Designing a minibinder against LptC

How does a small protein grip a surface that mixes exposed backbone, hydrophobic side chains and charges of both signs? Backbone groups need well-aligned hydrogen-bond partners, hydrophobic groups need cover, and charges need either water or a polar neighbour. A site made of strands and a helix poses this problem on LptC, the LPS export ABC transporter periplasmic protein, here from a Saprospiraceae bacterium.

Target sequence: MIRLFYLLFCLPMVIMGCENDIAAVNELFRAFEPGVEIATDIDMLYSDSALVRVRVQGPTLVRHLDKVKPHDEFPDGLHVDFMEIDGTISSTLDAEHGDRFTRDKKVIVRDNVVLQNTKGEKLETNELIWDELKGEVYTDRFVRITKPDEIILAYGFRANQSFTEYELLKVVAKLKADEFQEELKN

Starting minibinder, 68 residues: MITITYKDDYFYITIDDDGFINVSDLEEIFKKVKSLIKIAINYAEKHSSPFTIEGEDEDGNKFKLKKV

In silico complex, binder last:
């Protein structure tokens, strides 16, 4: 009883804060040579600033230890869950390539980028920037937003990472005429 | 200027604005556009000629719908 209680007290030190999460990731990479570290079948949980936890998954992580521009690369794609404090997923991000610039607290994702929320809204683009500090996502590239009844095209996008509030630039929307089927038939 | 055109079974809505538009304001504009489309369809039932419908809302947004 008391000995098991001491083991439980020692365990909190391993699970405390973002520092413990970073140390666990660094321990996974220590077995590799300096300069570049490679890990496979990645499943990482991040807590950053005052925002909810983020889960990042991907087949391959390449950590570039270059002193000039250290960064983590996801050359074979990534999946990101943006989570509320209670652990529920508020939105997801998928892309075929990603770069996380640790000092800048920014992630750039590219190629077949898809951002989805819980309201059934889907954003598609070729490049999206995630600002980890502000909890925001944005691009100046073309985007397509698909809703149940609408398609919205734009040449600029900014949102919170939960994809619940967003702004668009140079909007062109499409409404399918089927929505007015009764009026059009008459 | 908000322009509505009909082509290939779609109503296209073009918002001629240089700034960012938030999703809430865009949804309000879409409600007004859908009402304008319904008015245009009812008018087209009674009139076979090409027409243009123009309007301005209380916020100064100008709407234009043209049937060729």

Nothing here is measured at the bench: every structure and outcome is a computed prediction.

At the start, the binder's second strand pairs with the target's backbone from Val171 to Leu175, and its third strand pairs at target Leu168. Its helix runs from target Tyr166 past Ile152 to the target helix bearing Phe180. Each round makes one or more replacements in the reference, the best design so far.

1. Would Lys34Arg be considered an affinity-maturing replacement? Result: No, it erodes predicted affinity. Lys34, in the binder's helix, forms salt bridges with target Glu150 and Glu179 and rests against Leu175, Glu179 and Phe180. Arginine keeps the charge but loses the Glu150 bridge and the packing on Glu179. Its broad, flat tip may fit less well between the two acids in this setting, and the reference keeps lysine.

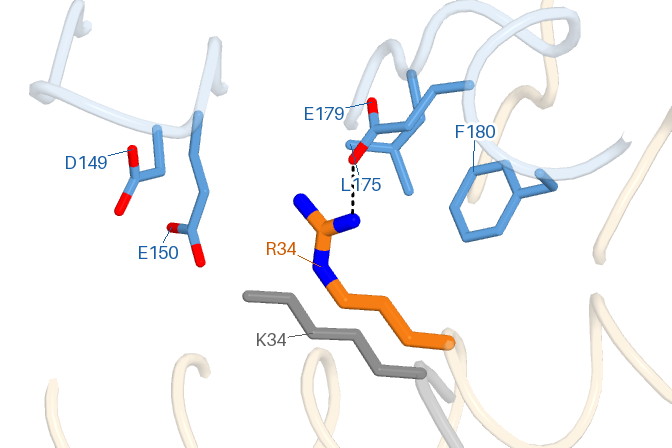
Lys34Arg beside target Glu150, Leu175, Glu179 and Phe180, with the old side chain gray, the new one orange and target residues blue. The close-ups each come from a single predicted structure, whose polar contacts are dashed; the description keeps to bonds found in a majority of the models.

2. Could you tell me whether the Glu27Ile variant loses or gains affinity relative to the reference? Result: It loses predicted affinity and is dropped. Glu27, also in the helix, bridges to target Lys147 while lying near the like-charged Glu121. Isoleucine makes no lasting contact with the target, so losing the bridge apparently costs more than relieving the repulsion returns.

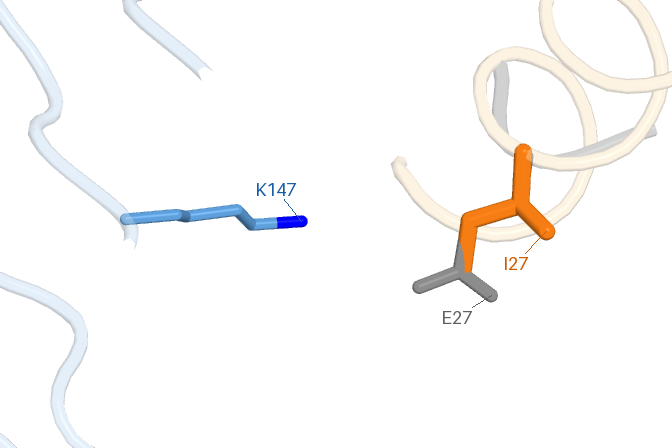
Glu27Ile beside target Lys147.

3. Does the Ile13Pro/Ile21Met variant outperform the reference at binding? Result: No, it is predicted to underperform by a wide margin and is discarded. In the reference, second-strand Ile13 pairs its backbone with target Ala173 and leans on Ala173 and Leu175, while third-strand Ile21 pairs with Leu168. The variant cannot be placed reliably on the target. Proline lacks the amide hydrogen used in strand pairing, making it the natural suspect, but neither replacement is tested alone.

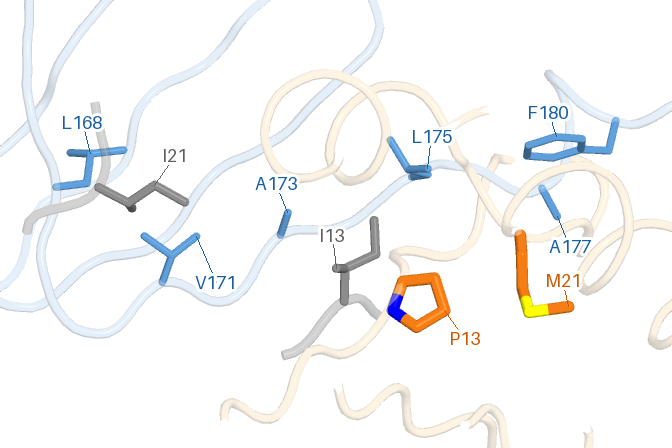
Ile13Pro/Ile21Met laid onto the reference pose, near target Leu168, Ala173 and Leu175.

4. Would Tyr10Trp/Lys34Val count as affinity maturation? Result: No, it sharply erodes modelled affinity, and the reference stands. On the second strand, tryptophan keeps tyrosine's contacts with target Lys174 and Lys176 and adds Leu175. Valine touches target Phe180 and Leu184 but gives up both salt bridges, and binder Lys38 and Ile41 come away from Phe180. The missing charge is a plausible cause, though tryptophan may share the blame.

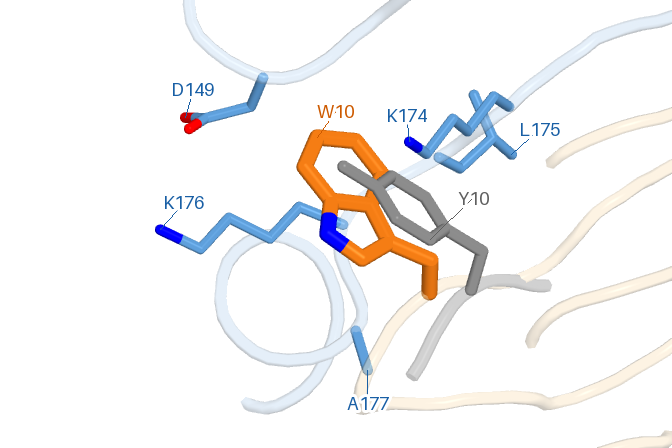
Tyr10Trp beside target Lys174, Leu175 and Lys176.

5. Does Glu45Asn lose or gain affinity relative to the reference? Result: Neither gain nor loss is predicted, so glutamate stays. At the far end of the binder's helix, either residue touches target Asn186. Asparagine adds a hydrogen bond to the backbone of target Glu183, while binder Ile41 loses contact with Phe180. The two effects may cancel.

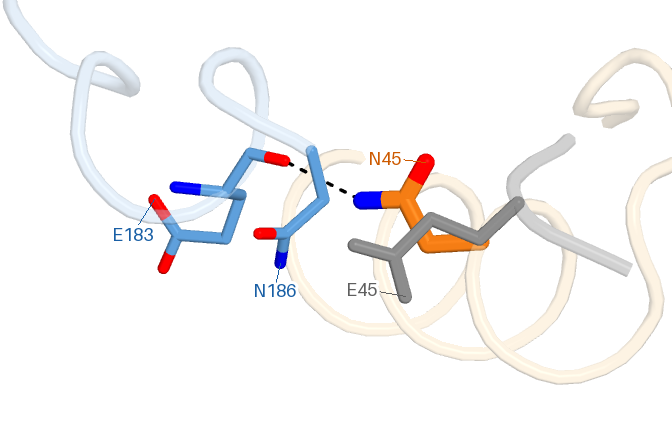
Glu45Asn beside target Glu183 and Asn186.

6. Does Val23Asp/Leu26Val/Phe30Val/Ile37Gln outperform the reference? Result: No, this set of helix replacements underperforms in computed binding and is left behind. Asp23 adds a hydrogen bond to the backbone of target Tyr166, and Gln37 still meets Phe180. However, Val26 only grazes target Ile152 and Val171, which leucine covers, and Val30 trades Glu150, Ile152 and Ala173 for Leu175. Binder Lys38 and Ile41 also lose Phe180. Shrinking two neighbouring hydrophobic residues may leave this face underfilled.

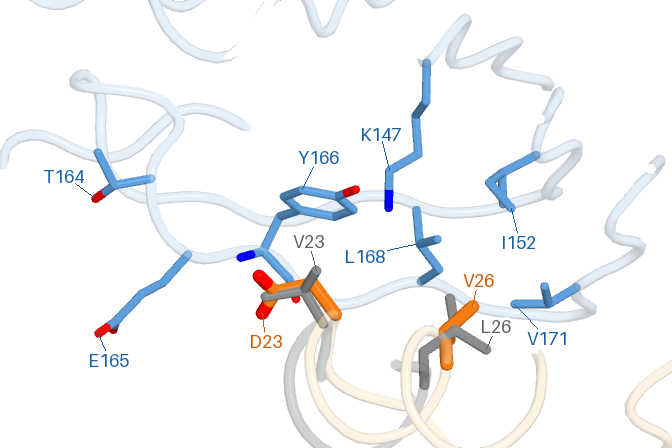
Val23Asp and Leu26Val near target Ile152, Tyr166 and Val171.

7. Would Val23Leu be an affinity-maturing replacement? Result: No, it erodes predicted affinity, and valine remains. At the start of the helix, both residues pair with the backbone of target Tyr166 and rest against that residue. The losses lie nearby: binder Leu26 leaves target Val171, and binder Glu27 loses its bridge to Lys147. Leucine's different shape may nudge the helix out of position.

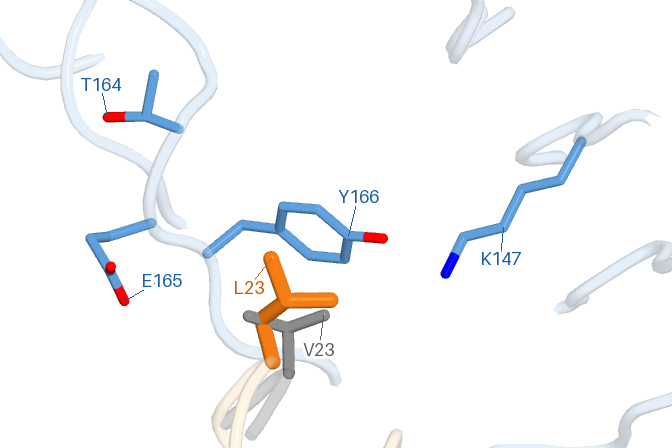
Val23Leu near target Lys147 and Tyr166.

8. Can you tell whether Ile15Gly/Ile37Lys loses or gains affinity? Result: It loses a great deal of predicted affinity and is rejected. In the reference, second-strand Ile15 meets target Val171 through both backbone pairing and packing, while Ile37 in the helix covers Phe180. No dependable binding arrangement emerges for the variant. Glycine may loosen the strand and lysine may put a charge on a hydrophobic patch, but their effects cannot be separated.

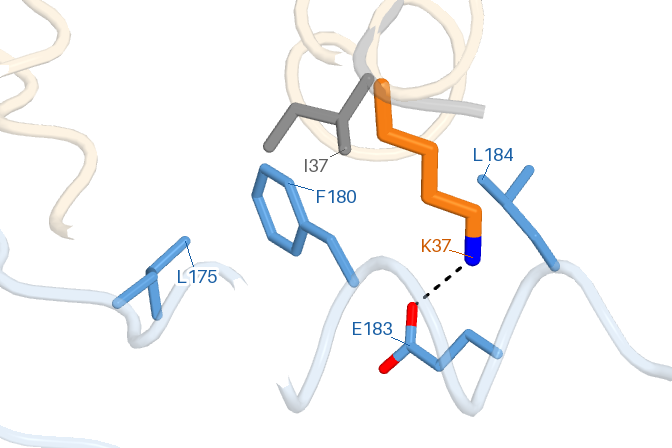
Ile37Lys near target Leu175, Phe180 and Leu184.

9. Does the Phe20Trp variant outperform the reference at binding? Result: No, it is predicted to underperform, so phenylalanine stays. On the third strand, Phe20 nestles among target Arg158, Glu167, Leu168 and Leu169. Tryptophan keeps the last three and reaches Gly156 and Phe157, but leaves Arg158. Aromatic rings often sit favorably against arginine, so that contact may be worth more than the added reach.

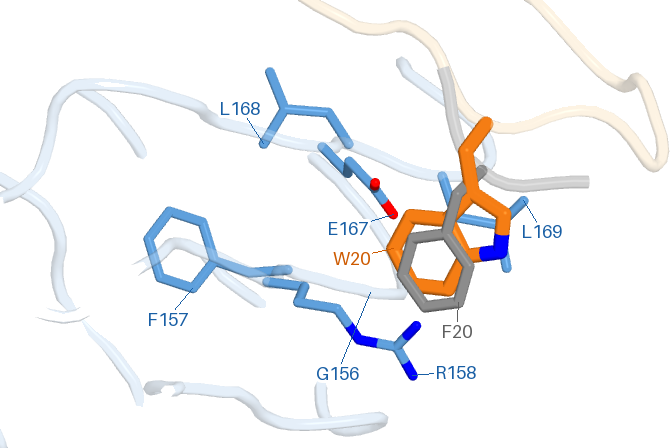
Phe20Trp among target Gly156, Phe157, Arg158, Glu167 and Leu169.

10. Would Tyr12Trp mature affinity? Result: No, it erodes computed affinity and is not kept. Either ring at this second-strand position lies against target Lys174. Elsewhere, binder Leu26 loses target Val171, but the contacts offer no clear explanation for the result.

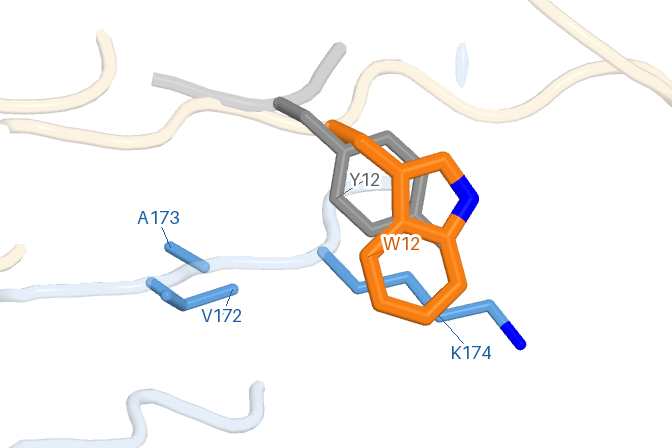
Tyr12Trp beside target Val172, Ala173 and Lys174.

11. Does Tyr10Gly/Ile21Val lose or gain affinity relative to the reference? Result: It loses predicted affinity heavily, and the reference is unchanged. Val21 preserves the backbone bond to target Leu168. Glycine gives up tyrosine's packing on target Lys174 and Lys176 and merely brushes Leu175. Along the same strand, binder Phe11 loses its packing on Ala177, and Ile13 its packing on Ala173. The contacts point toward glycine as the cause, without proving it.

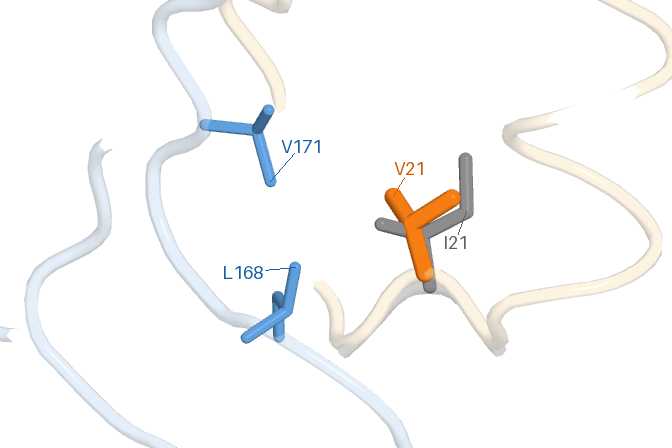
Ile21Val near target Leu168 and Val171.

12. Does Phe20Tyr/Val23Ile/Glu27Asn/Lys38Phe outperform the reference? Result: No, they are predicted to bind alike, and the reference is retained. Tyr20 and Ile23 keep their predecessors' contacts, including target Arg158 and Tyr166. Asn27 turns the salt bridge with target Lys147 into a hydrogen bond and removes the repulsion from Glu121. In the helix, Phe38 holds target Glu183 but loses Phe180, while first-strand Tyr6 gains Ala177. The main interactions survive, which may explain the tie.

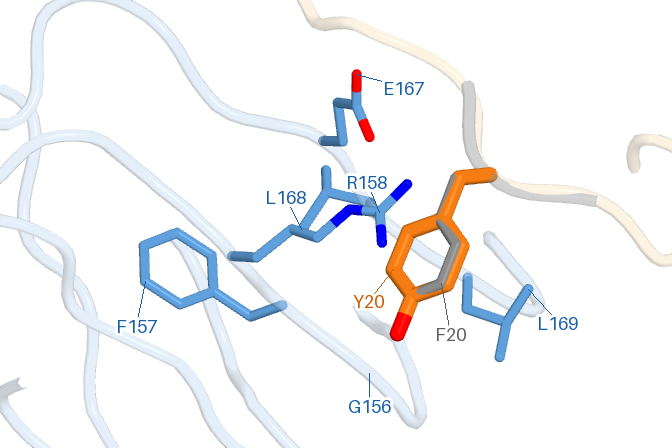
Phe20Tyr among target Arg158, Glu167, Leu168 and Leu169.

13. Would Tyr12Thr/Ile13Val/Lys38Ile/Ile41Val be considered affinity-maturing? Result: No, it severely erodes predicted affinity and is dropped. In the reference, the two strand residues cover target Ala173, Lys174 and Leu175, and the two helix residues cover Phe180, Glu183 and Leu184. The variant's placement is too uncertain to read contacts from. Every new side chain is shorter, so packing may thin in both regions at once.

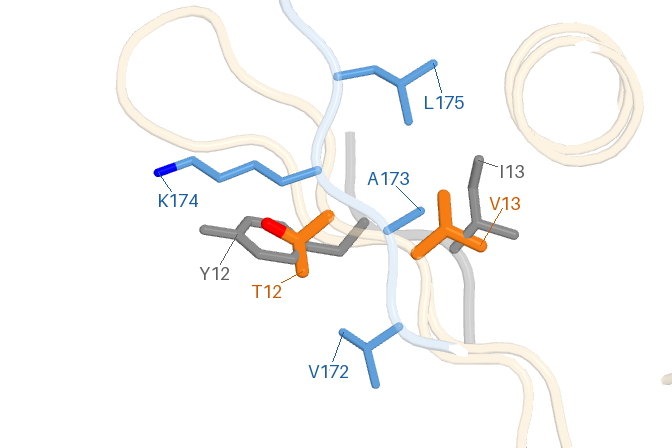
Tyr12Thr and Ile13Val beside target Ala173, Lys174 and Leu175.

14. Could you say whether Phe30Leu loses or gains affinity? Result: It gains predicted affinity and becomes the new reference. In the helix, Phe30 touches target Glu150, Ile152 and Ala173, whereas leucine touches only Ala173. Binder Glu45 also leaves Asn186, so the contacts alone do not explain the gain. Leucine may fit more comfortably than a rigid ring while filling more space than the valine of round 6.

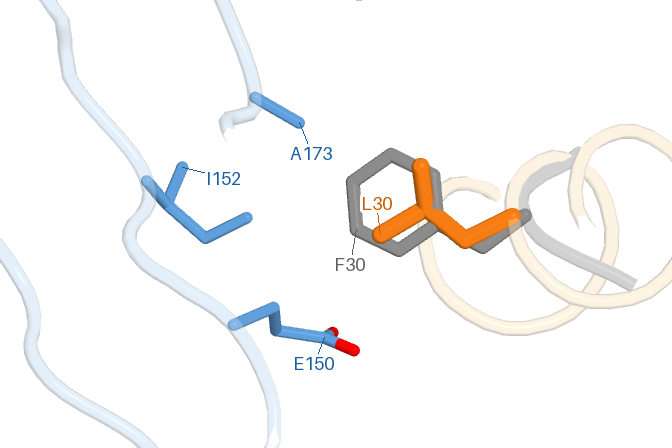
Phe30Leu near target Glu150, Ile152 and Ala173.

15. Does Val23Lys/Glu27Asp/Lys34Arg/Glu45Asn outperform the reference at binding? Result: Yes, it is predicted to outperform, and all four helix replacements carry forward. Lys23 keeps its hold on target Tyr166 and adds a salt bridge to Glu121, though it lies near Lys147. Asp27 retains the bridge to target Lys147, with Glu150 instead of Glu121 as its like-charged neighbour. Arg34 bridges both target Glu150 and Glu179 and bonds to the backbone of Asp149. Asn45 trades target Leu184 for Asn186 and a bond to the Glu183 backbone, while binder Ile41 loses Phe180. In the starting design, Lys34Arg alone is harmful and Glu45Asn is neutral. The gain may therefore come from the new charge pattern at 23 and 27, or from surroundings that now suit arginine.

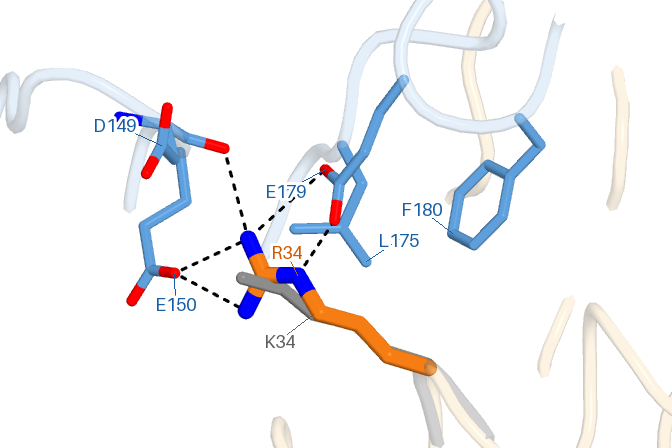
Lys34Arg beside target Asp149, Glu150, Glu179 and Phe180.

16. Would Ile13Tyr be an affinity-maturing replacement? Result: No, it greatly erodes modelled affinity, and isoleucine stays. Tyrosine keeps the backbone bond and packing with target Ala173 but loses Leu175. Binder Leu30 also loses Ala173, although Thr14 gains Val172. The large, polar-tipped ring probably crowds the spot where the binder's strand and helix converge on the target.

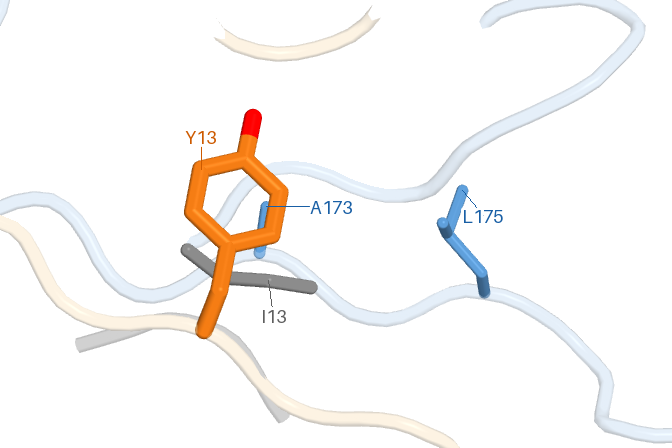
Ile13Tyr beside target Ala173 and Leu175.

17. Does Ile21Val/Ala44Ile lose or gain affinity relative to the reference? Result: It gains predicted affinity, and both replacements join the reference. Val21 keeps the backbone bond to target Leu168, and helix position 44 has no persistent target contact before or after. Binder Thr14 gains target Val172, while Ile15 loses both its bond and its packing with Val171. These contacts do not account for the improvement. Since Ile21Val also appears in round 11, suspicion there falls more firmly on glycine.

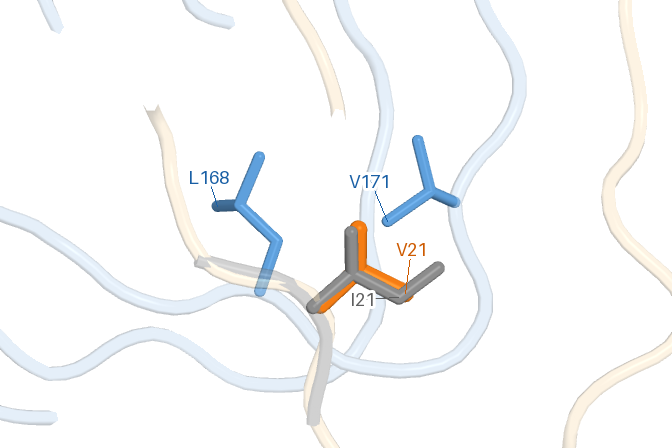
Ile21Val beside target Leu168 and Val171.

18. Does Asp17Lys/Asn22Ser outperform the reference? Result: No, they perform alike in predicted binding, and the pair is not adopted. Loop position 17 makes no steady contact with either charge, and third-strand position 22 only skims target Tyr166 and Glu167 with either side chain. Both seem peripheral to the interface.

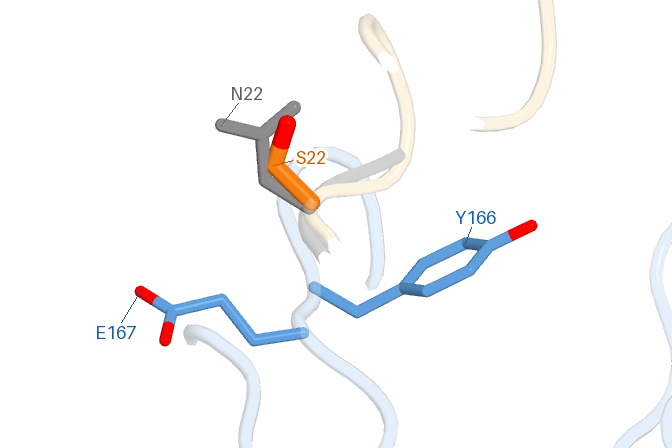
Asn22Ser near target Tyr166 and Glu167.

The best design is the reference from round 17, carrying Ile21Val/Val23Lys/Glu27Asp/Phe30Leu/Lys34Arg/Ala44Ile/Glu45Asn. It is predicted to bind far better than the start, and its interface is modelled with confidence.

Final sequence: MITITYKDDYFYITIDDDGFVNKSDLDEILKKVRSLIKIAINYINKHSSPFTIEGEDEDGNKFKLKKV

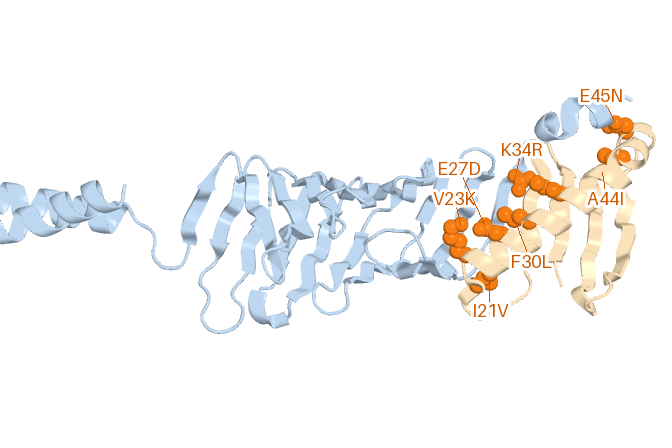
The whole final complex, with the target pale blue, the binder pale orange and side chains that differ from the start as orange spheres.

What does this target want from a binder? The predictions favor a foundation of backbone pairing, with binder positions 9, 11, 13, 21 and 23 meeting target Ala177, Leu175, Ala173, Leu168 and Tyr166. On the strands, they favor tyrosines at 10 and 12 against the target's lysines, Phe11 against Ala177 and Phe180, isoleucine at 13, and a phenylalanine-sized ring at 20 beside Arg158.

Along the binder's helix, they favor medium aliphatic side chains: leucines at 26 and 30, and isoleucines at 37 and 41 facing target Phe180 and Leu184. Around these sit complementary charges, best judged as a set: positive at 23 for target Glu121, negative at 27 for Lys147, and positive at 34 for Glu150 and Glu179.

The predictions disfavor tryptophan at 12 or 20, tyrosine at 13, leucine at 23 and a hydrophobic isoleucine at 27. Less directly, the combined replacements warn against proline or glycine in the pairing strand, removing the charge at 34, and shortening several packing side chains at once.